The starting design is an antibody Fv that sits against several strands and neighboring loops of the nucleoside diphosphate kinase regulator from Sphingomonas, with its heavy chain making nearly all the contact. Every structure and binding effect described here comes from computation, not measurement.

Target: MYEVLTGGGERPPLHLGERESDLVSNLAVRAEHRQPLVAAMLLAEIDRAEIHDDANLPGDVVTLGATVKFVDERTARLRTVTLVLPGDANISLGRISILTPIGAALYGLSAGQTIDWPDRTGEQRRIRILAVEQPVRT

Starting design: VH: QVQLQQWGAGLLKPSETLSLTCAVYGGSISTKVWSWIRQPPGKGLEWIGEIYVDGSAIYNPSLKSRVTMSVDTSKNQFSLKVSSVTAADTAVYFCARDSLTLDALNVWGKGTTVTVSS VL: QSVLTQPPSASGTPGQRVSISCSGSSSNIGSNNVWWYQQLPGTAPKLLIFKNNQRPSGVPDRFSGSKSGTSASLAISGLRSEDEADYYCAAYDDSEKMIVFGTGTKVTVL

Folding the sequences together gives this model.
């Protein structure tokens, strides 16, 4: 089931923060009945990830609030998005929910990594992370 | 807090290769997008290109055939080469940091004046 | 290649409001955020406005930006002698896959 959802491609190593991934896991569990495929994908990725204290994550890891520049390698299209919780999503401002196929795919990746991932229509997409920027914290 | 220091040869002859380097202080080169921009004397700004941590780059189409950018993560530096220079390449060259969250070039080097003799 | 069009000059007396237009196309300003630079003589550009109308820390609130359709505008209220500089708009162009700058506007304080 998981490999079908991710297209059966190679899965890059993931690095996640302990507290943040606990939050994201709880969110995915609550979403299982409405978004079963995205929730299953997200929970599976979290389960296989290397867990760190949140303060010890490398700065180029995609976390909640991170802004990510990536390329769809099939179309050569460049996109820049900010990964957010579902309640903060706004496509016109470039804010995408972690409970979307692309949002779940980006979570925990690092700059330079590539992943194959189905889009909303089920079409397989190969995306490569070009840059990750963490939010400014004051 | 992030500061950029840039250097390279300032006087070239036609057909030579321009080579400039930009060192990043107070931040990691791996977490941002890095650009080169030039400004001919008395004229406006022209974007040359940007480079990512994986070594891939996007260049201004009008310059693409002569431009190469590179990144050295171990030295926290990125570089620009422009081959086959002519007098039209005379300009002040700036390195800059492109901030994804600001969606703008927000930190600039001081510039390097490059003169190509006629 | 695309370029963003600005008036070559603008002027005002101290305390006046000066506006600088920036005209582009659907592939740049129409689809992407606009940012603005101030460039004092002999110096690197300084970021003045980002995301159309946001100010970085340290930029006075007398500088403001706006965007409508394929055009953008920078306004300087309460003009001061230290505002005498060159001003450039910039935006990403989706079709050319590059950053394009405006032609530049020299602001003179009379």
């Amino acid at each position: 089931m998981y490999e079908v959802l991710t297209g059966g491609g190679e899965r890059p190593p993931l690095h996640l923060g302990e507290r943040e991934s606990d939050l994201v896991s709880n969110l995915a569990v609550r979403a299982e009945h409405r978004q079963p495929l995205v929730a299953a994908m997200l929970l599976a990725e979290i389960d296989r990830a290397e867990i760190h204290d949140d303060a010890n994550l490398p700065g180029d890891v995609v976390t909640l609030g991170a802004t990510v520049k990536f390329v769809d390698e099939r179309t050569a299209r460049l996109r820049t998005v900010t990964l957010v919780l579902p309640g903060d999503a706004n496509i016109s401002l470039g804010r995408i929910s972690i409970l979307t196929p692309i949002g779940a795919a980006l979570y925990g990746l690092s700059a330079g990594q590539t992943i194959d991932w189905p889009d909303r229509t089920g079409e397989q997409r190969r995306i490569r992370i070009l840059a990750v920027e963490q939010p400014v914290r004051t | 807090q992030v500061q950029l220091q840039q250097w390279g040869a300032g006087l070239l002859k036609p057909s030579e290769t321009l080579s400039l380097t930009c060192a990043v202080y107070g931040g990691s080169i791996s977490t941002k997008v890095w650009s080169w921009i030039r400004q001919p004397p008395g004229k406006g700004l022209e974007w040359i290109g940007e480079i990512y941590v994986d070594g891939s780059a996007i260049y201004n189409p009008s310059l693409k055939s002569r431009v190469t950018m590179s990144v050295d993560t171990s030295k926290n530096q990125f570089s620009l080469k422009v081959s086959s220079v002519t007098a039209a390449d005379t300009a002040v060259y700036f390195c800059a940091r492109d901030s994804l969250t600001l969606d703008a070039l927000n930190v600039w080097g001081k510039g390097t004046t490059v003169t190509v003799s006629s | 290649q695309s370029v963003l069009t600005q008036p070559p000059s603008a002027s005002g007396t101290p305390g006046q409001r000066v506006s600088i237009s920036c005209s582009g196309s659907s592939s740049n300003i129409g689809s992407n955020n606009v940012w603005w630079y101030q460039q004092l003589p002999g110096t690197a550009p300084k970021l003045l406005i980002f995301k159309n109308n946001q100010r970085p820390s340290g930029v006075p609130d007398r500088f403001s930006g706006s965007k409508s359709g394929t055009s953008a505008s920078l306004a300087i209220s309460g003009l001061r002698s230290e505002d005498e500089a060159d001003y450039y708009c910039a935006a990403y162009d989706d079709s050319e896959k590059m950053i394009v700058f405006g032609t530049g506007t020299k602001v003179t304080v009379l």

Antibody residues carry the prefix H: or L: for the heavy or light chain, and target residues carry none. Numbering is sequential along each chain.

In CDR-H3, H:Leu100 lies against Thr67, Lys69, Ala131 and Glu133. That glutamate accepts hydrogen bonds from H:Ser99, H:Thr101 and the loop's backbone, and pairs with H:Lys32 of CDR-H1. In CDR-H2, H:Glu50 forms a salt bridge with Lys69 and H:Asp54 another with Arg128, while H:Tyr52 covers Lys69 and Leu130. L:Lys97 adds a hydrogen bond to the backbone of Ala76. Each round modifies the reference, the best design so far, and is judged against it.

Round 1 puts leucine in place of H:Val53, and the design ranks about the same. Valine rests on Ala111, whereas the longer leucine only grazes Leu130, and H:Thr31 loses its contact with Gly59. These small contacts appear to count for little. Valine stays.

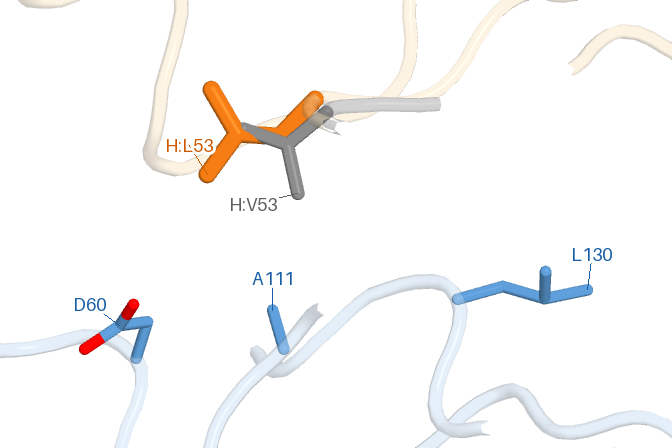
Leucine in place of H:Val53 near Ala111 and Leu130, with the old side chain gray, the new one orange and target residues blue. These views use one predicted model apiece and draw its polar contacts as dashes; some don't hold up in repeat predictions, and the text doesn't count them.

With tyrosine in place of H:Lys32, round 2 gives a better predicted binder. The salt bridge to Glu133 disappears, but tyrosine still lies against that residue. Elsewhere, H:Ser30 now meets Asp60, and H:Leu100 reaches Val68 and Thr80. A closer fit across both loops may outweigh the lost charge pair. This variant becomes the reference.

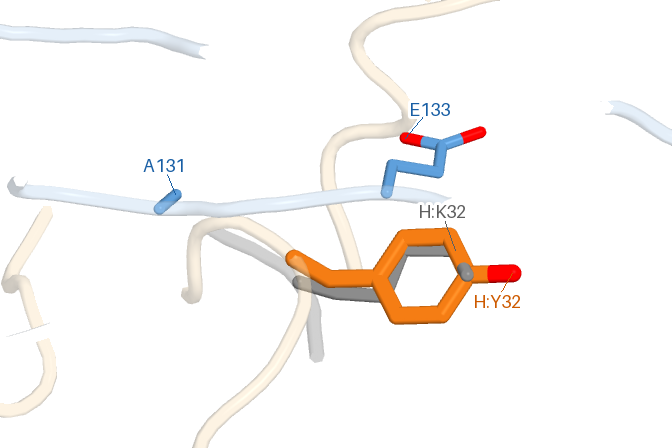
Tyrosine in place of H:Lys32, beside Ala131 and Glu133.

Round 3 combines valine in place of H:Tyr52 with histidine in place of H:Leu100, and ranks far lower. In the reference, the tyrosine hydrogen-bonds to Lys69 and covers Leu130, while the leucine also presses on Lys69 and the strand residues around it. The model finds no reliable placement for the variant, so its contacts are unknown, and this round alone cannot separate the two changes.

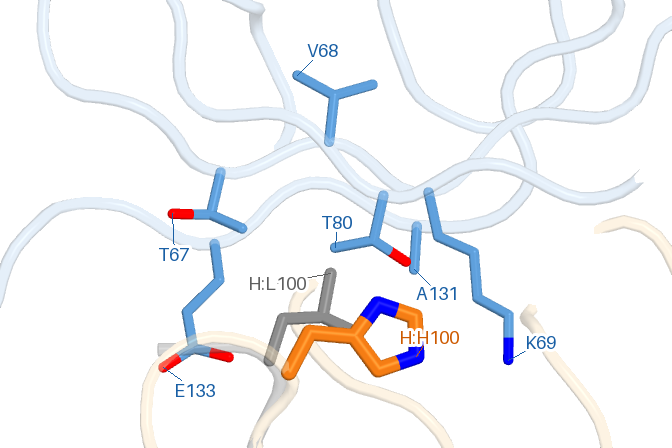
Histidine in place of H:Leu100, with Thr67, Lys69, Ala131 and Glu133.

In round 4, tryptophan in place of H:Val33 and arginine in place of H:Tyr52 make the design much less likely to bind, by the model. The valine only brushes Lys69 and Ala131, and the variant has no dependable pose. Tryptophan may be too large for that space, or arginine may bring an unwelcome positive charge to Lys69, where tyrosine offers a hydrogen bond.

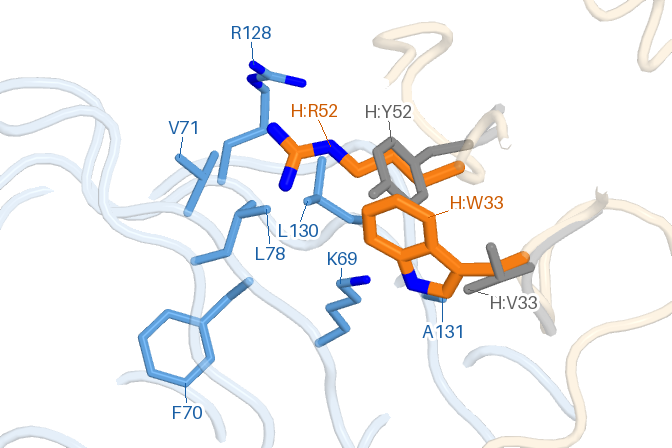
Tryptophan in place of H:Val33 and arginine in place of H:Tyr52, near Lys69, Leu130 and Ala131.

Glutamate in place of H:Asp54, in round 5, is computed to be roughly neutral. The longer acid keeps the salt bridge to Arg128 and adds contact with Gly112 and Leu130. However, H:Val53 parts from Ala111 and H:Leu100 from Val68, so gains and losses plausibly cancel. The reference keeps aspartate.

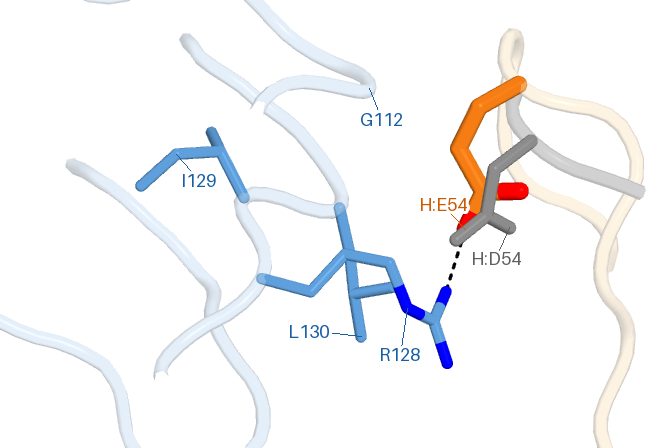
Glutamate in place of H:Asp54, with Gly112, Arg128 and Leu130.

Round 6 introduces threonine in place of H:Ser99 and isoleucine in place of H:Thr101, and the modelled interface deteriorates. H:Thr99 hydrogen-bonds to Glu133 as serine does. H:Ile101 keeps the backbone bond and packing with Glu133 but has no hydroxyl for the side-chain bond. Contacts of H:Thr31 with Asp60 and of H:Leu100 with Thr80 also lapse. On this evidence alone, either change could be responsible.

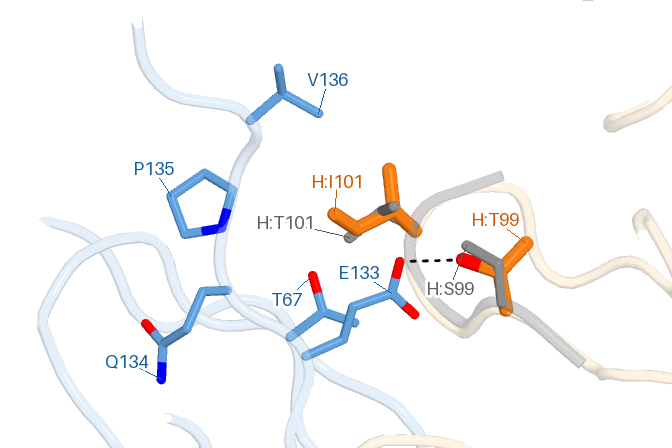
Threonine in place of H:Ser99 and isoleucine in place of H:Thr101, near Thr67, Glu133 and Pro135.

Round 7 takes isoleucine in place of H:Thr101 by itself, and the design ranks higher, becoming the reference. Again the side-chain hydrogen bond to Glu133 goes while the backbone bond and packing remain, and H:Leu100 leaves Thr80. The contacts do not explain the gain. The comparison does trace the previous round's loss to H:Thr99, whose extra methyl group may fit poorly, at least alongside this isoleucine.

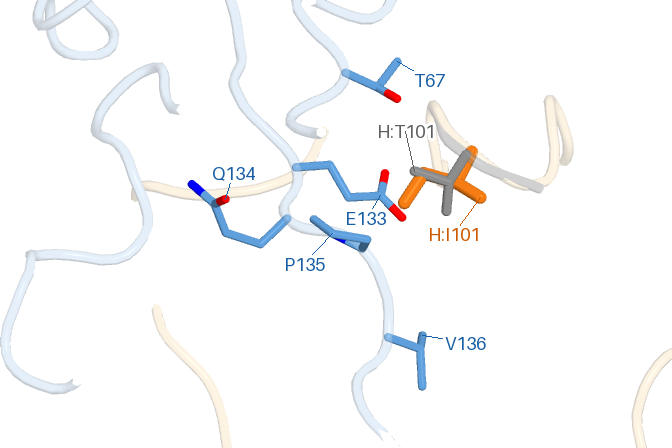
Isoleucine in place of H:Thr101, near Thr67, Glu133 and Pro135.

Aspartate in place of H:Ser30 and leucine in place of H:Ser99 yield a far poorer predicted binder in round 8. The original serines touch Asp60 and hydrogen-bond to Glu133, respectively, and the variant cannot be placed with confidence. Repulsion between two aspartates is one possible cause. Another is the exchange of a small hydrogen-bond donor for a bulky hydrocarbon next to a carboxylate.

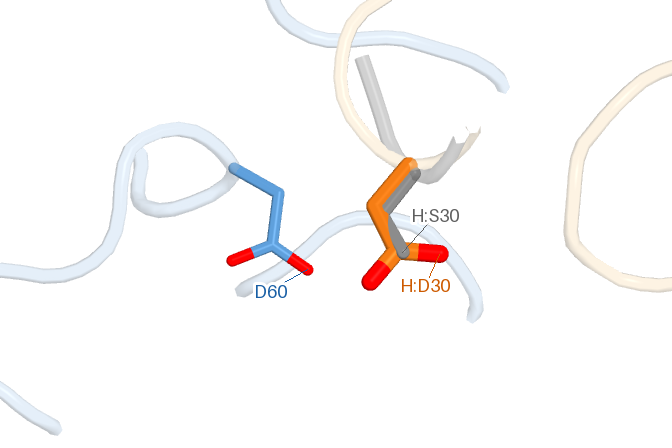
Aspartate in place of H:Ser30, beside Asp60.

Round 9 pairs phenylalanine in place of H:Val53 with leucine in place of H:Ile101, a combination computed to be strongly unfavorable. The reference sets valine on Ala111 and isoleucine on Glu133, but no trustworthy pose shows what their replacements do. Both sites remain hydrophobic, which suggests a problem of size or shape at one or both.

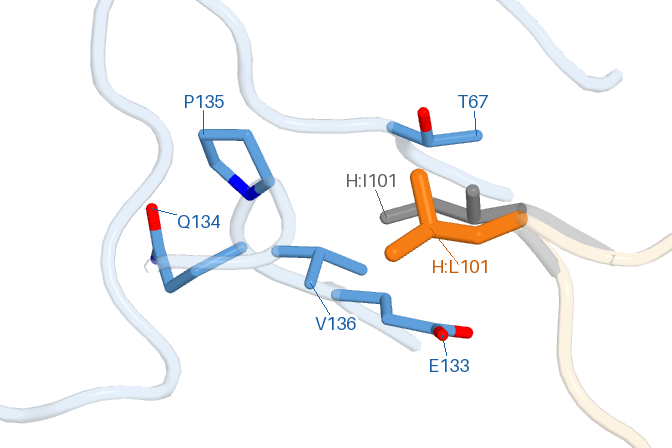
Leucine in place of H:Ile101, with Thr67, Glu133 and Pro135.

In round 10, with leucine in place of H:Tyr52 and methionine in place of H:Val53, the design ranks much lower. Leucine retains Leu130 but gives up both the packing and the hydrogen bond with Lys69. Methionine trades Ala111 for Asp60, Ala131 and Val132, and the backbones of H:Met53 and H:Asp54 bond to that of Leu130. Meanwhile H:Ser30 and H:Thr31 lose their hold on the loop bearing Gly59 and Asp60. The antibody seems to shift, making new CDR-H2 contacts that do not repay what is lost.

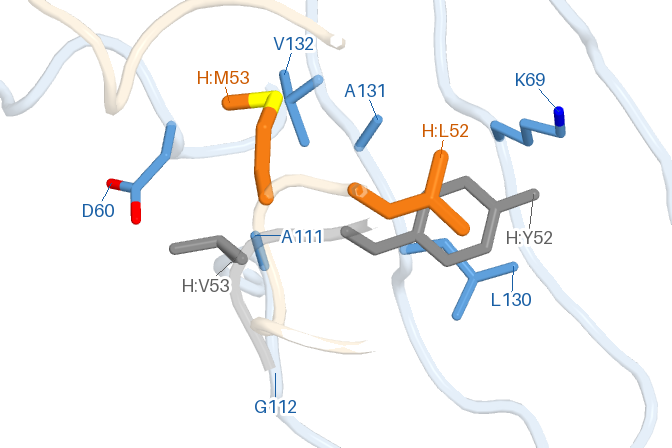
Leucine in place of H:Tyr52 and methionine in place of H:Val53, among Asp60, Lys69, Leu130 and Val132.

Round 11 puts asparagine in place of H:Tyr32 and valine in place of H:Tyr52, leaving predicted binding about level. Asparagine hydrogen-bonds to Glu133 where the ring had rested on it, and valine touches Leu130 but not Lys69. H:Ser30 gains a hydrogen bond to Asp60, while H:Thr31 leaves Gly59. Neither ring appears indispensable, although one change could be compensating for the other. Both tyrosines remain in the reference.

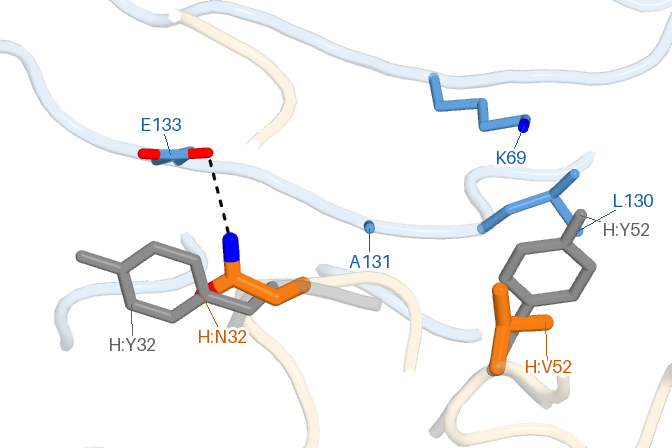
Asparagine in place of H:Tyr32 and valine in place of H:Tyr52, with Lys69, Leu130 and Glu133.

With aspartate in place of H:Leu100, the design of round 12 is far less likely to bind, by the model. Leucine nestles among Thr67, Val68, Lys69, Ala131 and Glu133, whereas the variant has no well-defined placement. This patch probably wants a nonpolar partner. A carboxylate is costly to remove from water, and here it would also lie near the negative charge of Glu133.

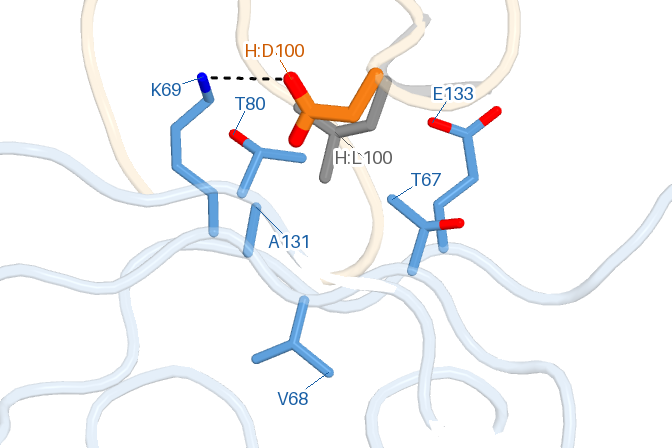
Aspartate in place of H:Leu100, among Thr67, Val68, Lys69, Ala131 and Glu133.

Round 13 brings tyrosine in place of H:Val33 and arginine in place of H:Ser99, and the modelled interface deteriorates sharply. Valine's glancing contact with Ala131 and serine's hydrogen bond to Glu133 give way to an uncertain pose. Arginine could in principle pair with the glutamate, but both replacements are much larger than the originals, and either may crowd the interface.

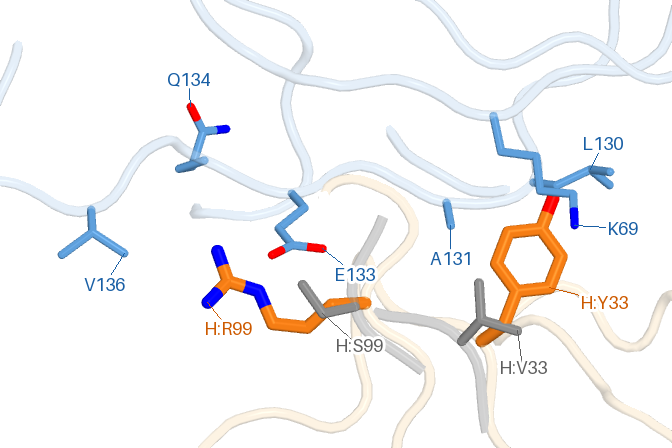
Tyrosine in place of H:Val33 and arginine in place of H:Ser99, near Lys69, Ala131 and Glu133.

Phenylalanine in place of H:Tyr32 and valine in place of H:Ile58 leave the ranking essentially unchanged in round 14. Phenylalanine lies against Glu133 as tyrosine does, and valine skims Leu78 as isoleucine does in the reference. The deleted hydroxyl and methyl groups seem to contribute little. Neither change is carried forward.

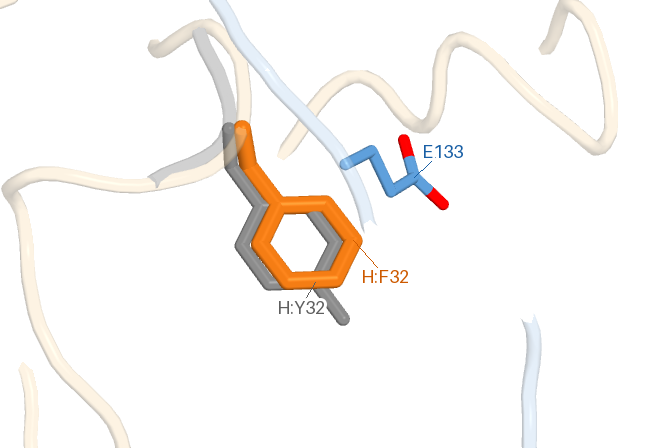
Phenylalanine in place of H:Tyr32, beside Glu133.

Round 15 tests histidine in place of H:Leu100 alone, and gives a much poorer predicted binder. Leucine's spread of contacts from Thr67 to Glu133 is replaced by no convincing arrangement. A flat, polar ring apparently cannot stand in for the branched hydrocarbon. This change could therefore be enough to account for round 3, particularly as H:Val52 is tolerated in round 11.

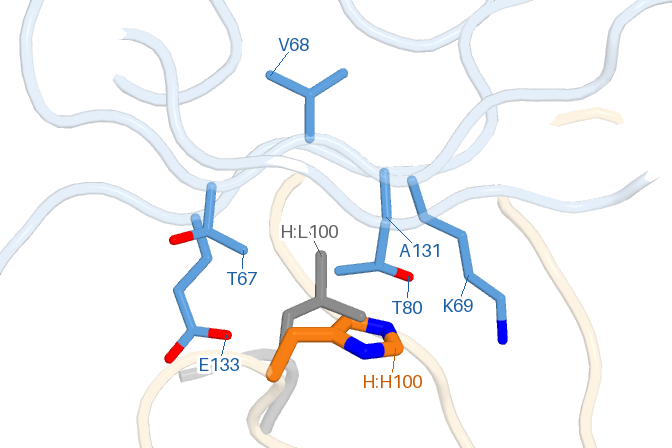
Histidine in place of H:Leu100, among Thr67, Val68, Lys69, Ala131 and Glu133.

In round 16, asparagine in place of H:Ser99 together with tyrosine in place of H:Leu100 is computed to be highly unfavorable. Both original residues hydrogen-bond to Glu133, the leucine through its backbone, and the variant's position is unresolved. Larger side chains may keep this stretch of CDR-H3 from seating, though the loss cannot be assigned to either one.

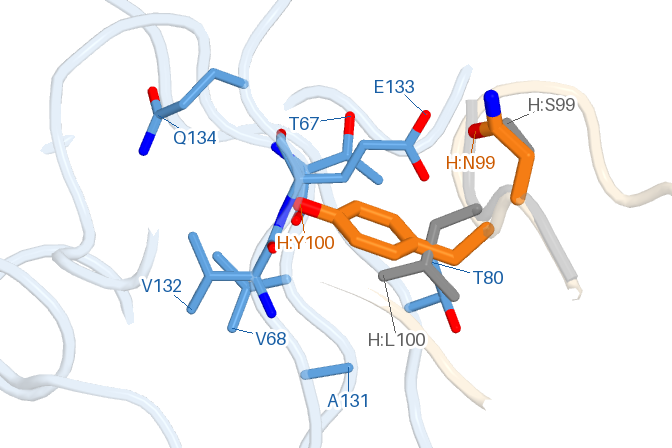
Asparagine in place of H:Ser99 and tyrosine in place of H:Leu100, with Thr67, Thr80, Ala131 and Glu133.

Round 17 sets arginine in place of H:Ser30 and phenylalanine in place of H:Asp98, and the design ranks higher. Arginine keeps serine's contact with Asp60 and adds a salt bridge. The aspartate has no steady target contact, while phenylalanine just reaches Glu133, and H:Leu100 regains Thr80. The new charge pair may help, as may removing an acid from the vicinity of Glu133, but their shares are unknown. Both changes are kept.

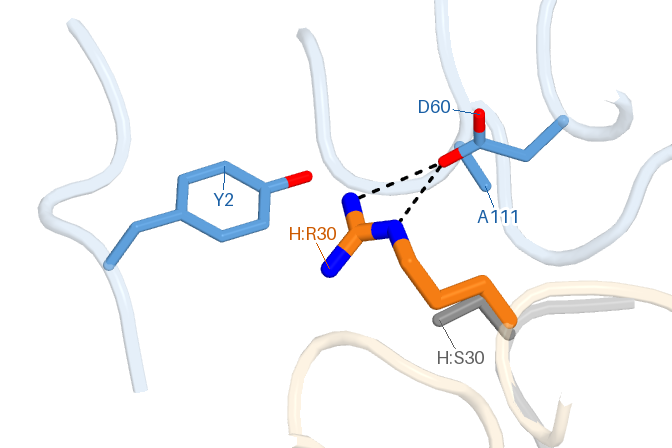
Arginine in place of H:Ser30, with Tyr2, Asp60 and Ala111.

The design from round 17 is the best overall. It carries H:Arg30, H:Tyr32, H:Phe98 and H:Ile101, ranks far higher than the start, and has a confidently predicted interface.

Final design: VH: QVQLQQWGAGLLKPSETLSLTCAVYGGSIRTYVWSWIRQPPGKGLEWIGEIYVDGSAIYNPSLKSRVTMSVDTSKNQFSLKVSSVTAADTAVYFCARFSLILDALNVWGKGTTVTVSS VL: QSVLTQPPSASGTPGQRVSISCSGSSSNIGSNNVWWYQQLPGTAPKLLIFKNNQRPSGVPDRFSGSKSGTSASLAISGLRSEDEADYYCAAYDDSEKMIVFGTGTKVTVL

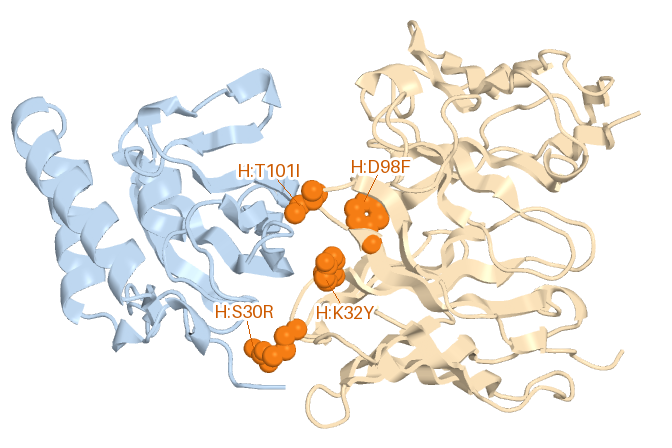
The whole final complex, with the target pale blue, the antibody pale orange and the side chains that differ from the start as orange spheres.

The predictions favor a binder centered on Glu133 and the adjoining strand surface. The clearest preference is for leucine at H:100, lying against Thr67, Val68, Lys69, Thr80 and Ala131 while its backbone bonds to Glu133. On either side, they favor a small hydrogen-bonding serine at H:99 and isoleucine over threonine at H:101. At H:32 an uncharged side chain appears preferable to lysine: tyrosine ranks higher, and phenylalanine and asparagine hold level in the pairs tried.

Around this center, the favored design matches charges, with acids at H:50 and H:54 facing Lys69 and Arg128, and either acid serving at H:54. Arginine at H:30 faces Asp60, though its benefit is seen only together with phenylalanine at H:98. Tyrosine at H:52 spans Lys69 and Leu130 but is replaceable in at least one setting.

The model most clearly disfavors aspartate or histidine at H:100, and every variant that enlarges H:Ser99 ranks lower. Large aromatics at H:33, phenylalanine or methionine at H:53 and an acid at H:30 also warrant caution, although each appears only alongside another change. Across the series, predicted binding seems to depend more on how side chains fit around Glu133 than on keeping every polar bond to it.